# Tuning a helical minibinder against an archaeal PINc protein

The target is an archaeal PINc nucleotide-binding protein, or possibly one domain of it. The site is a mostly helical surface bordered by loops and the C-terminal tail.

Target sequence: MDIVVDANILFSALIKDDHIRGLLLFIKHKIYVPEFILDEINKYKEEIIKRGNISEEEFKEVFNEILENSKINIVPKEDFESYIGKAREISPDLKDIHYFALALKLNCPICSDDKDFKRQDKVKILKTSEVDIY

Starting binder sequence: SKERRRKMLKVSVNLLREYADDSLTNKDLYEILKKVKAYMLSIISYYTDEEVKEKLKEKVKEEIEKTKAQ

Predicted structure:
């Protein structure tokens, strides 16, 4: 099963959530993220450092460890941009349209613990607790 | 070196994927990985890559068995 992961899942892993780190590293499903996630992580880098109580060097190390070892596939914007219009119609929040567009293109769920993602019925939303059960 | 440590960390993750079974949660696997990484860092300067890989294999098997015994 393919799955799109939202930015907050990666954010949680970066601020030392060991359960989420384990999920990203050892889940057997293919994980996809839109290229936009890199901009979001960079935008919130200082907040992640502060909340994780880590140095900038530790942030870079953990980020690289997760990306290099979790087999996350970063999808270029060009590969899903034709779905942005529909994503804008269904996404509850404009900041999330890239994740919805990618999920629509791939015809797969989004993994998110944010209840706002469920305020639509076109894309299936799985909590982190639901992704690797069964 | 930094590159060598990254290589051996990747080896450690792949060893865990190979030897772990469904009785271990993803959190269990991450806790084991932390122990294996600490061990790797303690030995990497004293052995060749091939020797480190073999020692990591034994360490992974050991930590899996310890966790399953809990």
């Amino acid at each position: 099963m393919d799955i799109v992961v939202d930015a907050n899942i990666l954010f949680s892993a970066l601020i030392k959530d060991d359960h989420i780190r384990g999920l990203l590293l050892f889940i057997k499903h293919k994980i996809y993220v839109p290229e936009f996630i890199l901009d979001e992580i960079n935008k919130y880098k200082e907040e992640i450092i502060k909340r994780g109580n880590i140095s900038e060097e530790e942030f870079k190390e953990v980020f690289n460890e997760i990306l290099e070892n979790s087999k996350i596939n970063i999808v270029p914007k060009e590969d899903f941009e034709s779905y942005i219009g529909k994503a804008r119609e269904i996404s509850p929040d404009l900041k999330d349209i890239h994740y919805f567009a990618l999920a629509l293109k791939l015809n797969c769920p989004i993994c998110s613990d944010d209840k706002d993602f469920k305020r639509q019925d076109k894309v299936k939303i799985l909590k982190t607790s639901e992704v690797d059960i069964y | 070196s930094k590159e060598r440590r990254r290589k051996m960390l990747k080896v450690s993750v792949n060893l865990l994927r190979e030897y772990a079974d469904d009785s271990l949660t993803n959190k269990d696997l991450y806790e084991i990985l932390k122990k294996v990484k600490a061990y790797m860092l303690s030995i990497i300067s004293y052995y060749t890559d091939e020797e480190v890989k073999e020692k990591l294999k034994e360490k992974v098997k050991e930590e899996i068995e310890k966790t399953k015994a809990q």

The 70-residue binder lays two helices across target Phe26, with target Asp18 and His19 on one stretch of the site and Glu65 and Glu68 on another. All structures and binding outcomes here are computational estimates, and none has been measured. Each design is built on, and compared with, the current lead, initially the starting binder.

## A20G+S45P

Neither Ala20, in the binder's connecting loop, nor Ser45, in its second helix, steadily touches the target. If A20G+S45P is applied, binding is predicted to go up, and this design becomes the current lead.

The new residues make no steady contact either, but binder Asp21 and Leu24 gain backbone hydrogen bonds to target Tyr134, and binder Asp22 rests against it. Binder Asn26 loses its hydrogen bond to target Asp132, and binder Tyr30 leaves target Gly22. Glycine may let the loop settle against the tail, though its effect cannot be separated from the proline's.

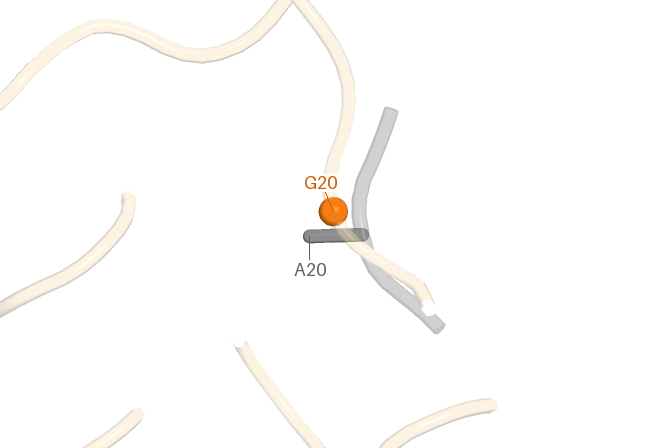
A20G, with the old side chain gray and the new orange; target residues, blue in close-ups, are too distant to appear here. Each close-up shows one of several predicted models, with close polar atoms joined by dashes; a bond that most other predictions lack is treated as absent in the text.

## L16A+L29A

Binder Leu16 and Leu29, one from each helix, both lean on target Phe26. If L16A+L29A is engineered in, the target is expected to find the binder a far looser partner, so both leucines stay. No reliable bound arrangement emerges, probably because methyl groups are too small to enclose the ring.

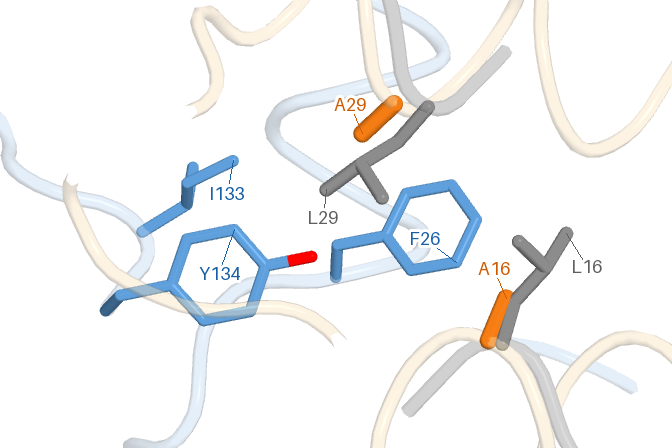
L16A+L29A beside target Phe26, Ile133 and Tyr134.

## L29Q

Here binder Leu29 alone changes, putting an amide where hydrocarbon met target Phe26. L29Q is likely a large setback for predicted binding and is dropped. The binder cannot be placed with confidence. Glutamine has comparable bulk, which suggests that this position also needs to be nonpolar.

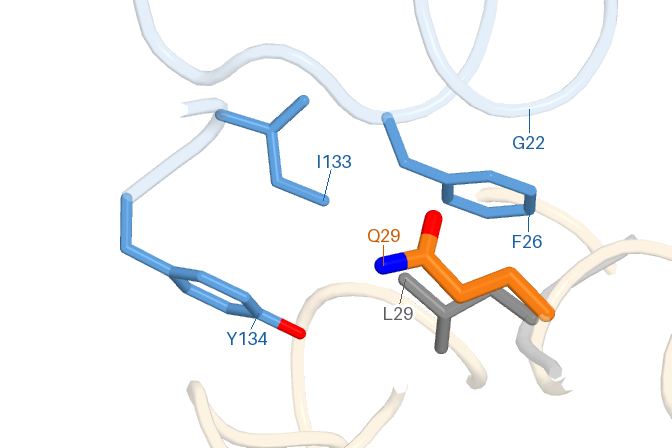
L29Q laid onto the earlier design's pose, near target Gly22, Phe26, Ile133 and Tyr134.

## L33K+K37H

On the binder's second helix, Leu33 touches target Phe26 and Lys37 forms a salt bridge with target Glu65. With L33K+K37H, computed binding falls sharply, and the current lead stands.

Binder Lys33 still meets the ring and takes over the salt bridge, while His37 has no stable partner. A charge beside the hydrophobic cluster may be costly, but either mutation could be responsible.

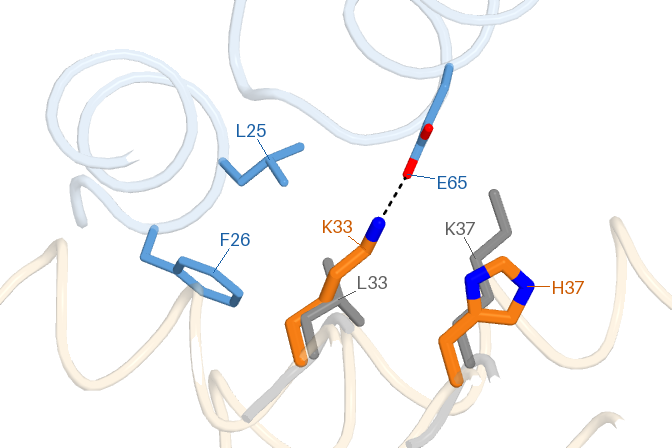
L33K+K37H with target Leu25, Phe26 and Glu65.

## N26Q

Binder Asn26 begins the second helix, against target His19, Gly22, Leu23 and Ile133. With N26Q, the target is predicted to find the binder a tighter partner, and the mutation is carried forward. Glutamine keeps that packing and adds a hydrogen bond to target His19, plausibly through its extra reach.

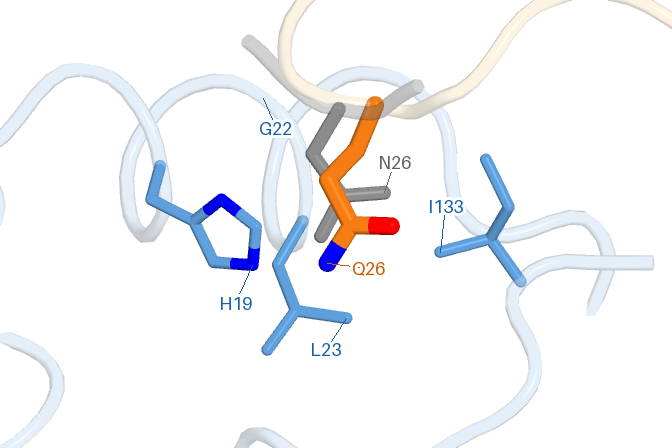
N26Q among target His19, Gly22, Leu23 and Ile133.

## L33I

This mutation swaps binder Leu33, on target Phe26, for its isomer. L33I is predicted to be a large setback, so leucine stays. Isoleucine still touches the ring, and the contacts do not explain the loss. Branching nearer the backbone may suit the helix or its packing less well.

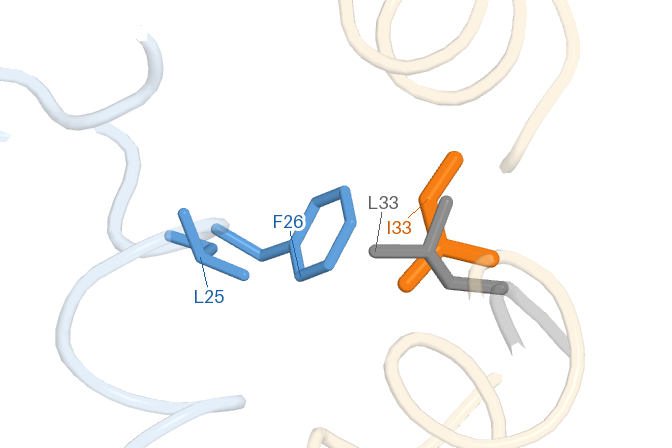
L33I next to target Leu25 and Phe26.

## Q26A

Binder Gln26 hydrogen-bonds to target His19 and lies against target Gly22, Leu23 and Ile133. If Q26A is applied, binding is predicted to go up, making this the current lead.

Alanine gives up target His19 but keeps the other neighbours, so the hydrogen bond appears dispensable. Asparagine, glutamine and alanine rise in helix propensity in that order, which could account for both gains here.

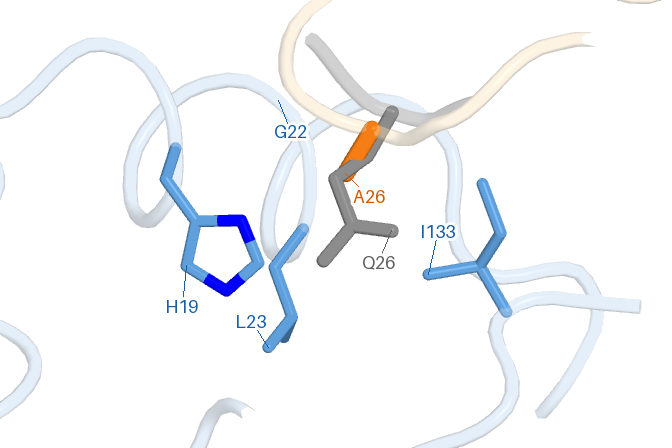
Q26A facing target His19, Gly22, Leu23 and Ile133.

## L9N+R17Y

On the binder's first helix, Leu9 contacts target Glu65, while Arg17 lies along target Phe26 and hydrogen-bonds to the backbone of target Leu25 and Asn69. With L9N+R17Y, the target is expected to find a much looser partner, and neither mutation is kept.

No dependable pose results. Losing arginine's hydrogen bonds is a plausible cause, though asparagine could also weaken the helix.

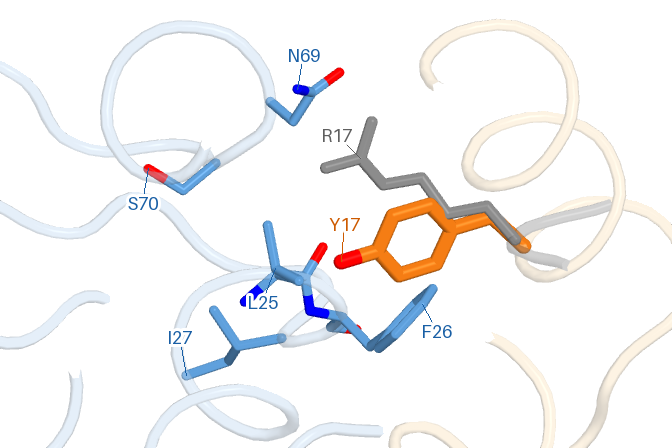
R17Y laid onto the earlier design's pose, near target Leu25, Phe26 and Asn69.

## V13A+A26S

Binder Val13, in the first helix, fits against target Phe26 and Asn69, and binder Ala26 against target Gly22, Leu23 and Ile133. V13A+A26S is likely a major setback for modelled binding and is set aside.

Binder Ser26 keeps its packing and adds hydrogen bonds to target His19. However, binder Ala13 only grazes valine's former partners, and binder Lys10 loses its hydrogen bond to the target Glu68 backbone. Lost packing may outweigh the polar gains, though neither mutation is tested alone.

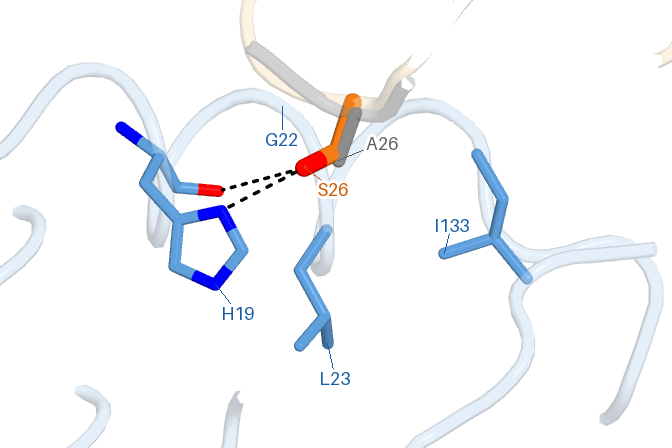
A26S with target His19, Gly22, Leu23 and Ile133.

## L41E

Binder Leu41, farther along the second helix, has no lasting target contact. If L41E is applied, predicted binding stays about flat, and the current lead is retained. Glutamate also finds no partner, which probably explains why the charge is tolerated.

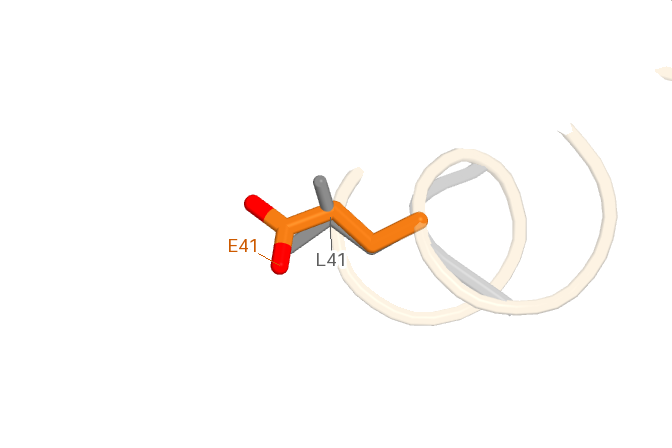
L41E, with no target residue near enough to draw.

## Y30K

Binder Tyr30, in the second helix, spreads over target Asp18, Arg21, Gly22 and Leu25 and hydrogen-bonds to that arginine. If Y30K is engineered in, the target is predicted to find the binder a far looser partner, so tyrosine stays.

The binder's placement becomes uncertain. Lysine presumably cannot replace the ring's broad surface, and target Arg21 may repel it.

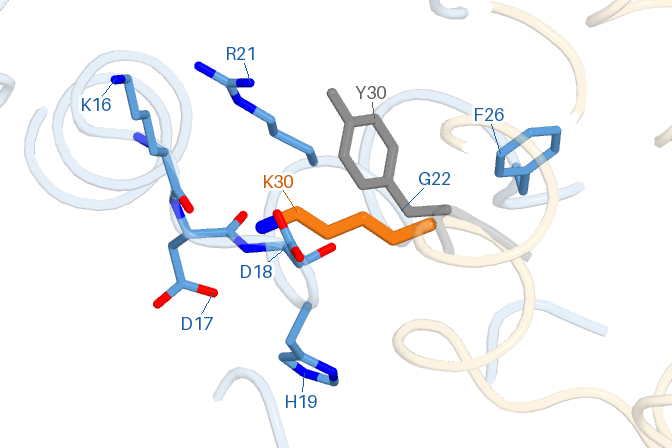
Y30K laid onto the earlier design's pose, near target Asp18, His19, Arg21 and Gly22.

## R17Y

Now binder Arg17, which touches target Phe26 and bridges the backbone of target Leu25 and Asn69, changes alone. R17Y is a large predicted setback and is discarded.

Tyrosine meets target Phe26, Lys28 and Lys71, with a backbone hydrogen bond to Lys28, but the bridge is gone. Binder Leu24, Ala26 and Tyr30 also lose contacts with target Tyr134, Ile133 and Gly22, respectively. Arginine's hydrogen bonds to backbone carbonyls may therefore help seat the whole binder.

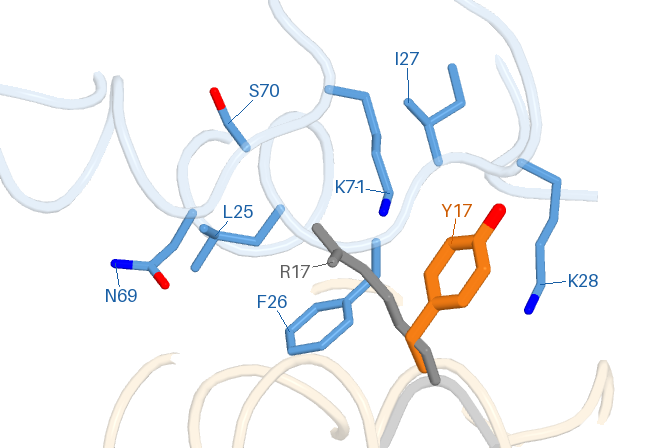
R17Y among target Leu25, Phe26, Lys28, Asn69 and Lys71.

## L29I

Binder Leu29, against target Phe26, is exchanged for an equally large nonpolar residue. With L29I, modelled binding drops steeply, and leucine is retained. Isoleucine still reaches the ring, but binder Ala26 loses touch with target Leu23. The altered branching may nudge the helix, suggesting that shape matters alongside hydrophobicity.

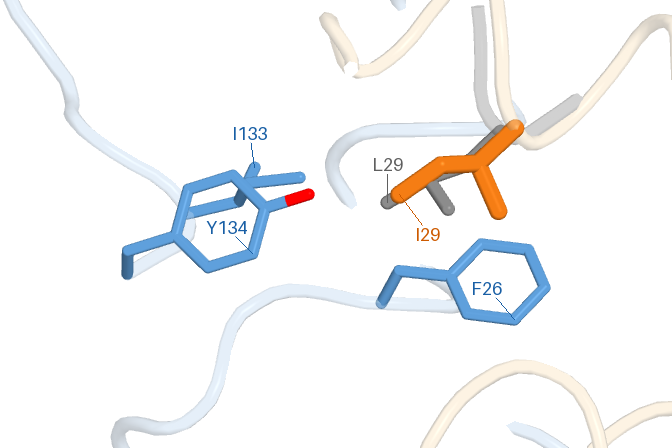
L29I beside target Phe26, Ile133 and Tyr134.

## D21E+D22K

In the binder's loop, Asp21 makes a backbone hydrogen bond to target Tyr134, and Asp22 rests on the same tyrosine. With D21E+D22K, the target is expected to find an essentially unchanged partner, and the pair is not adopted. Both contacts persist despite the charge reversal, so the loop's path seems more important than these side chains.

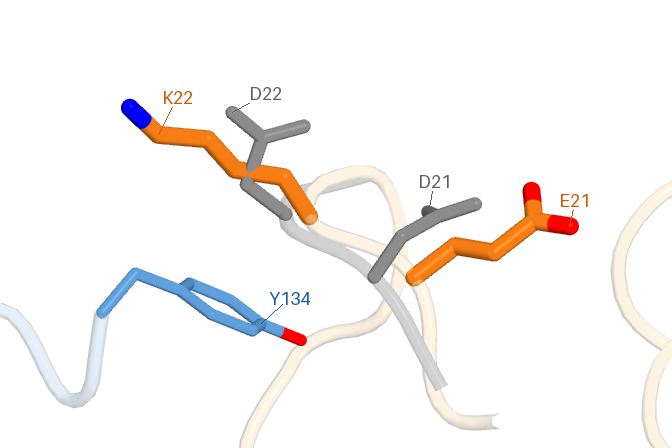
D21E+D22K alongside target Tyr134.

## T25A

Binder Thr25, at the loop's end, only brushes target Ile133. T25A is likely a large setback for computed binding, so threonine stays.

Alanine makes the same glancing contact, but binder Lys10 and Leu24 lose their hydrogen bonds to target Glu68 and Tyr134, and binder Lys37 loses its salt bridge to target Glu65. Threonine often caps the start of a helix, and removing such a cap could explain these scattered losses.

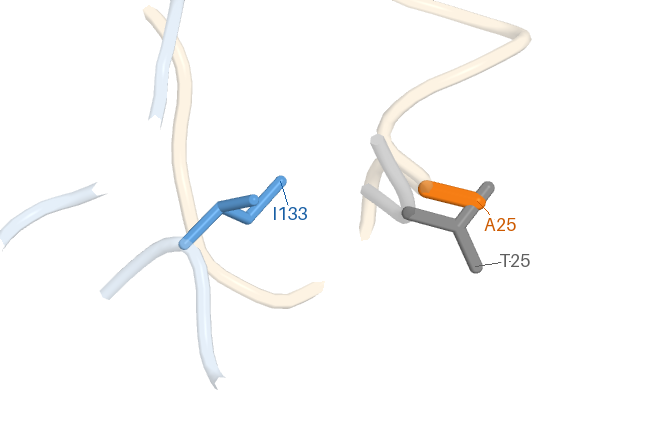
T25A near target Ile133.

## R6N+L33F

Binder Arg6, in the first helix, forms a salt bridge with target Glu68, and binder Leu33 sits on target Phe26. If R6N+L33F is applied, binding is predicted to go down, and the current lead holds.

Binder Asn6 has no steady contact, while binder Phe33 reaches target Leu25, Phe26 and Glu65. Binder Arg17 leaves target Phe26 and gains a backbone hydrogen bond to target Lys28. The missing salt bridge, crowding by the new ring, or both could be responsible.

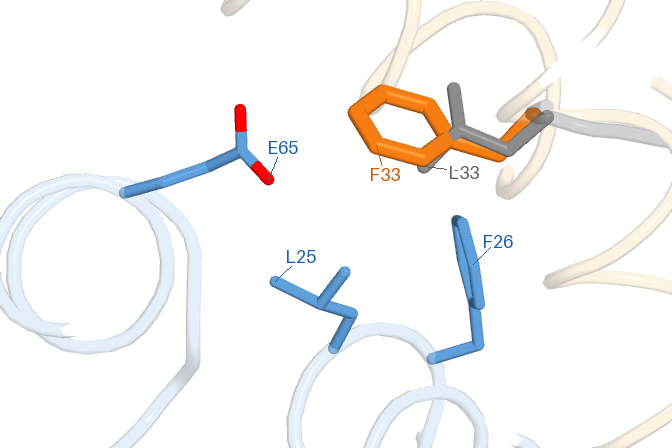
L33F with target Leu25, Phe26 and Glu65.

## E31K+M40S

On the binder's second helix, Glu31 holds a negative charge near the likewise negative target Asp18, while Met40 has no steady target contact. With E31K+M40S, the target is predicted to find a tighter partner, and this design becomes the current lead.

Binder Lys31 only skims target Asp18, and binder Ser40 stays unengaged. Relief of repulsion is a reasonable explanation, although the serine's share is unknown.

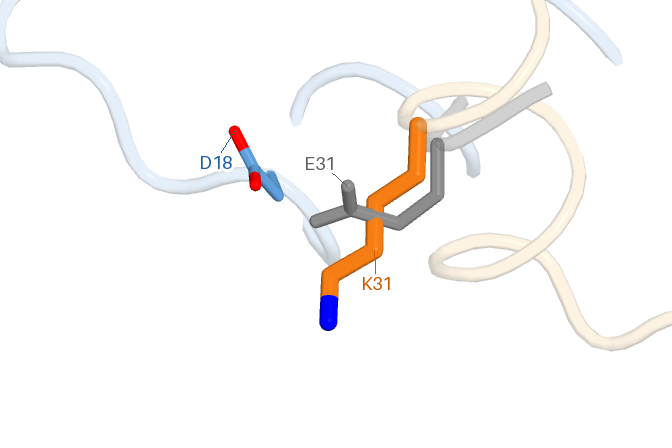
E31K near target Asp18.

## K34L

A turn farther along, binder Lys34 forms a salt bridge with target Asp18. K34L is likely a wash for predicted binding and is not kept. Leucine finds no stable partner, and binder Lys27 comes off target His19. The salt bridge may be worth little, as is common where water competes for both charges.

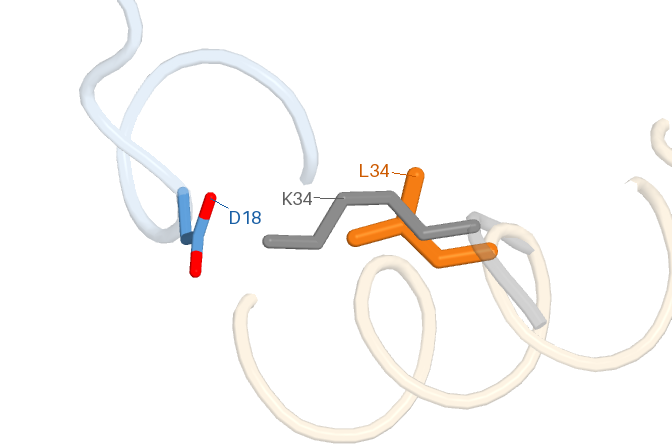
K34L near target Asp18.

## The final design: A20G+N26A+E31K+M40S+S45P

The best design carries these five mutations. Its interface is confidently modelled, and it is predicted to bind far better than the start.

Final binder sequence: SKERRRKMLKVSVNLLREYGDDSLTAKDLYKILKKVKAYSLSIIPYYTDEEVKEKLKEKVKEEIEKTKAQ

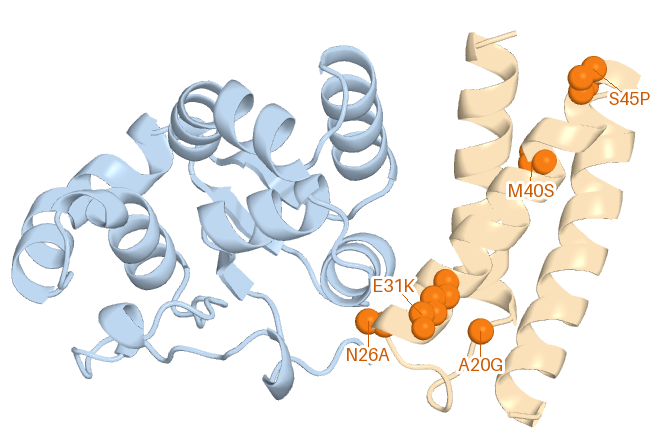
The final complex, with the target pale blue, the binder pale orange and side chains that differ from the start as orange spheres.

## What this target wants

The predictions favor a closely fitted hydrophobic pocket around target Phe26, built from binder Val13, Leu16, Leu29 and Leu33. The evidence is most direct at positions 29 and 33, where even isoleucine is costly. Beside that pocket, they favor binder Arg17 for hydrogen bonds to the target backbone and binder Tyr30 for broad contact around target Arg21.

Alanine fares best among the residues tried at binder position 26, preceded by threonine and a loop that lies against target Tyr134. At the edges, the favored design has basic residues facing target Asp18, Glu65 and Glu68, though the salt bridge from binder Lys34 appears optional. Binder positions 21, 22 and 41 tolerate the charged substitutions tried.

The predictions argue against shrinking, reshaping or adding polarity to the pocket, replacing binder Arg17, Thr25 or Tyr30, and probably placing an acid near target Asp18.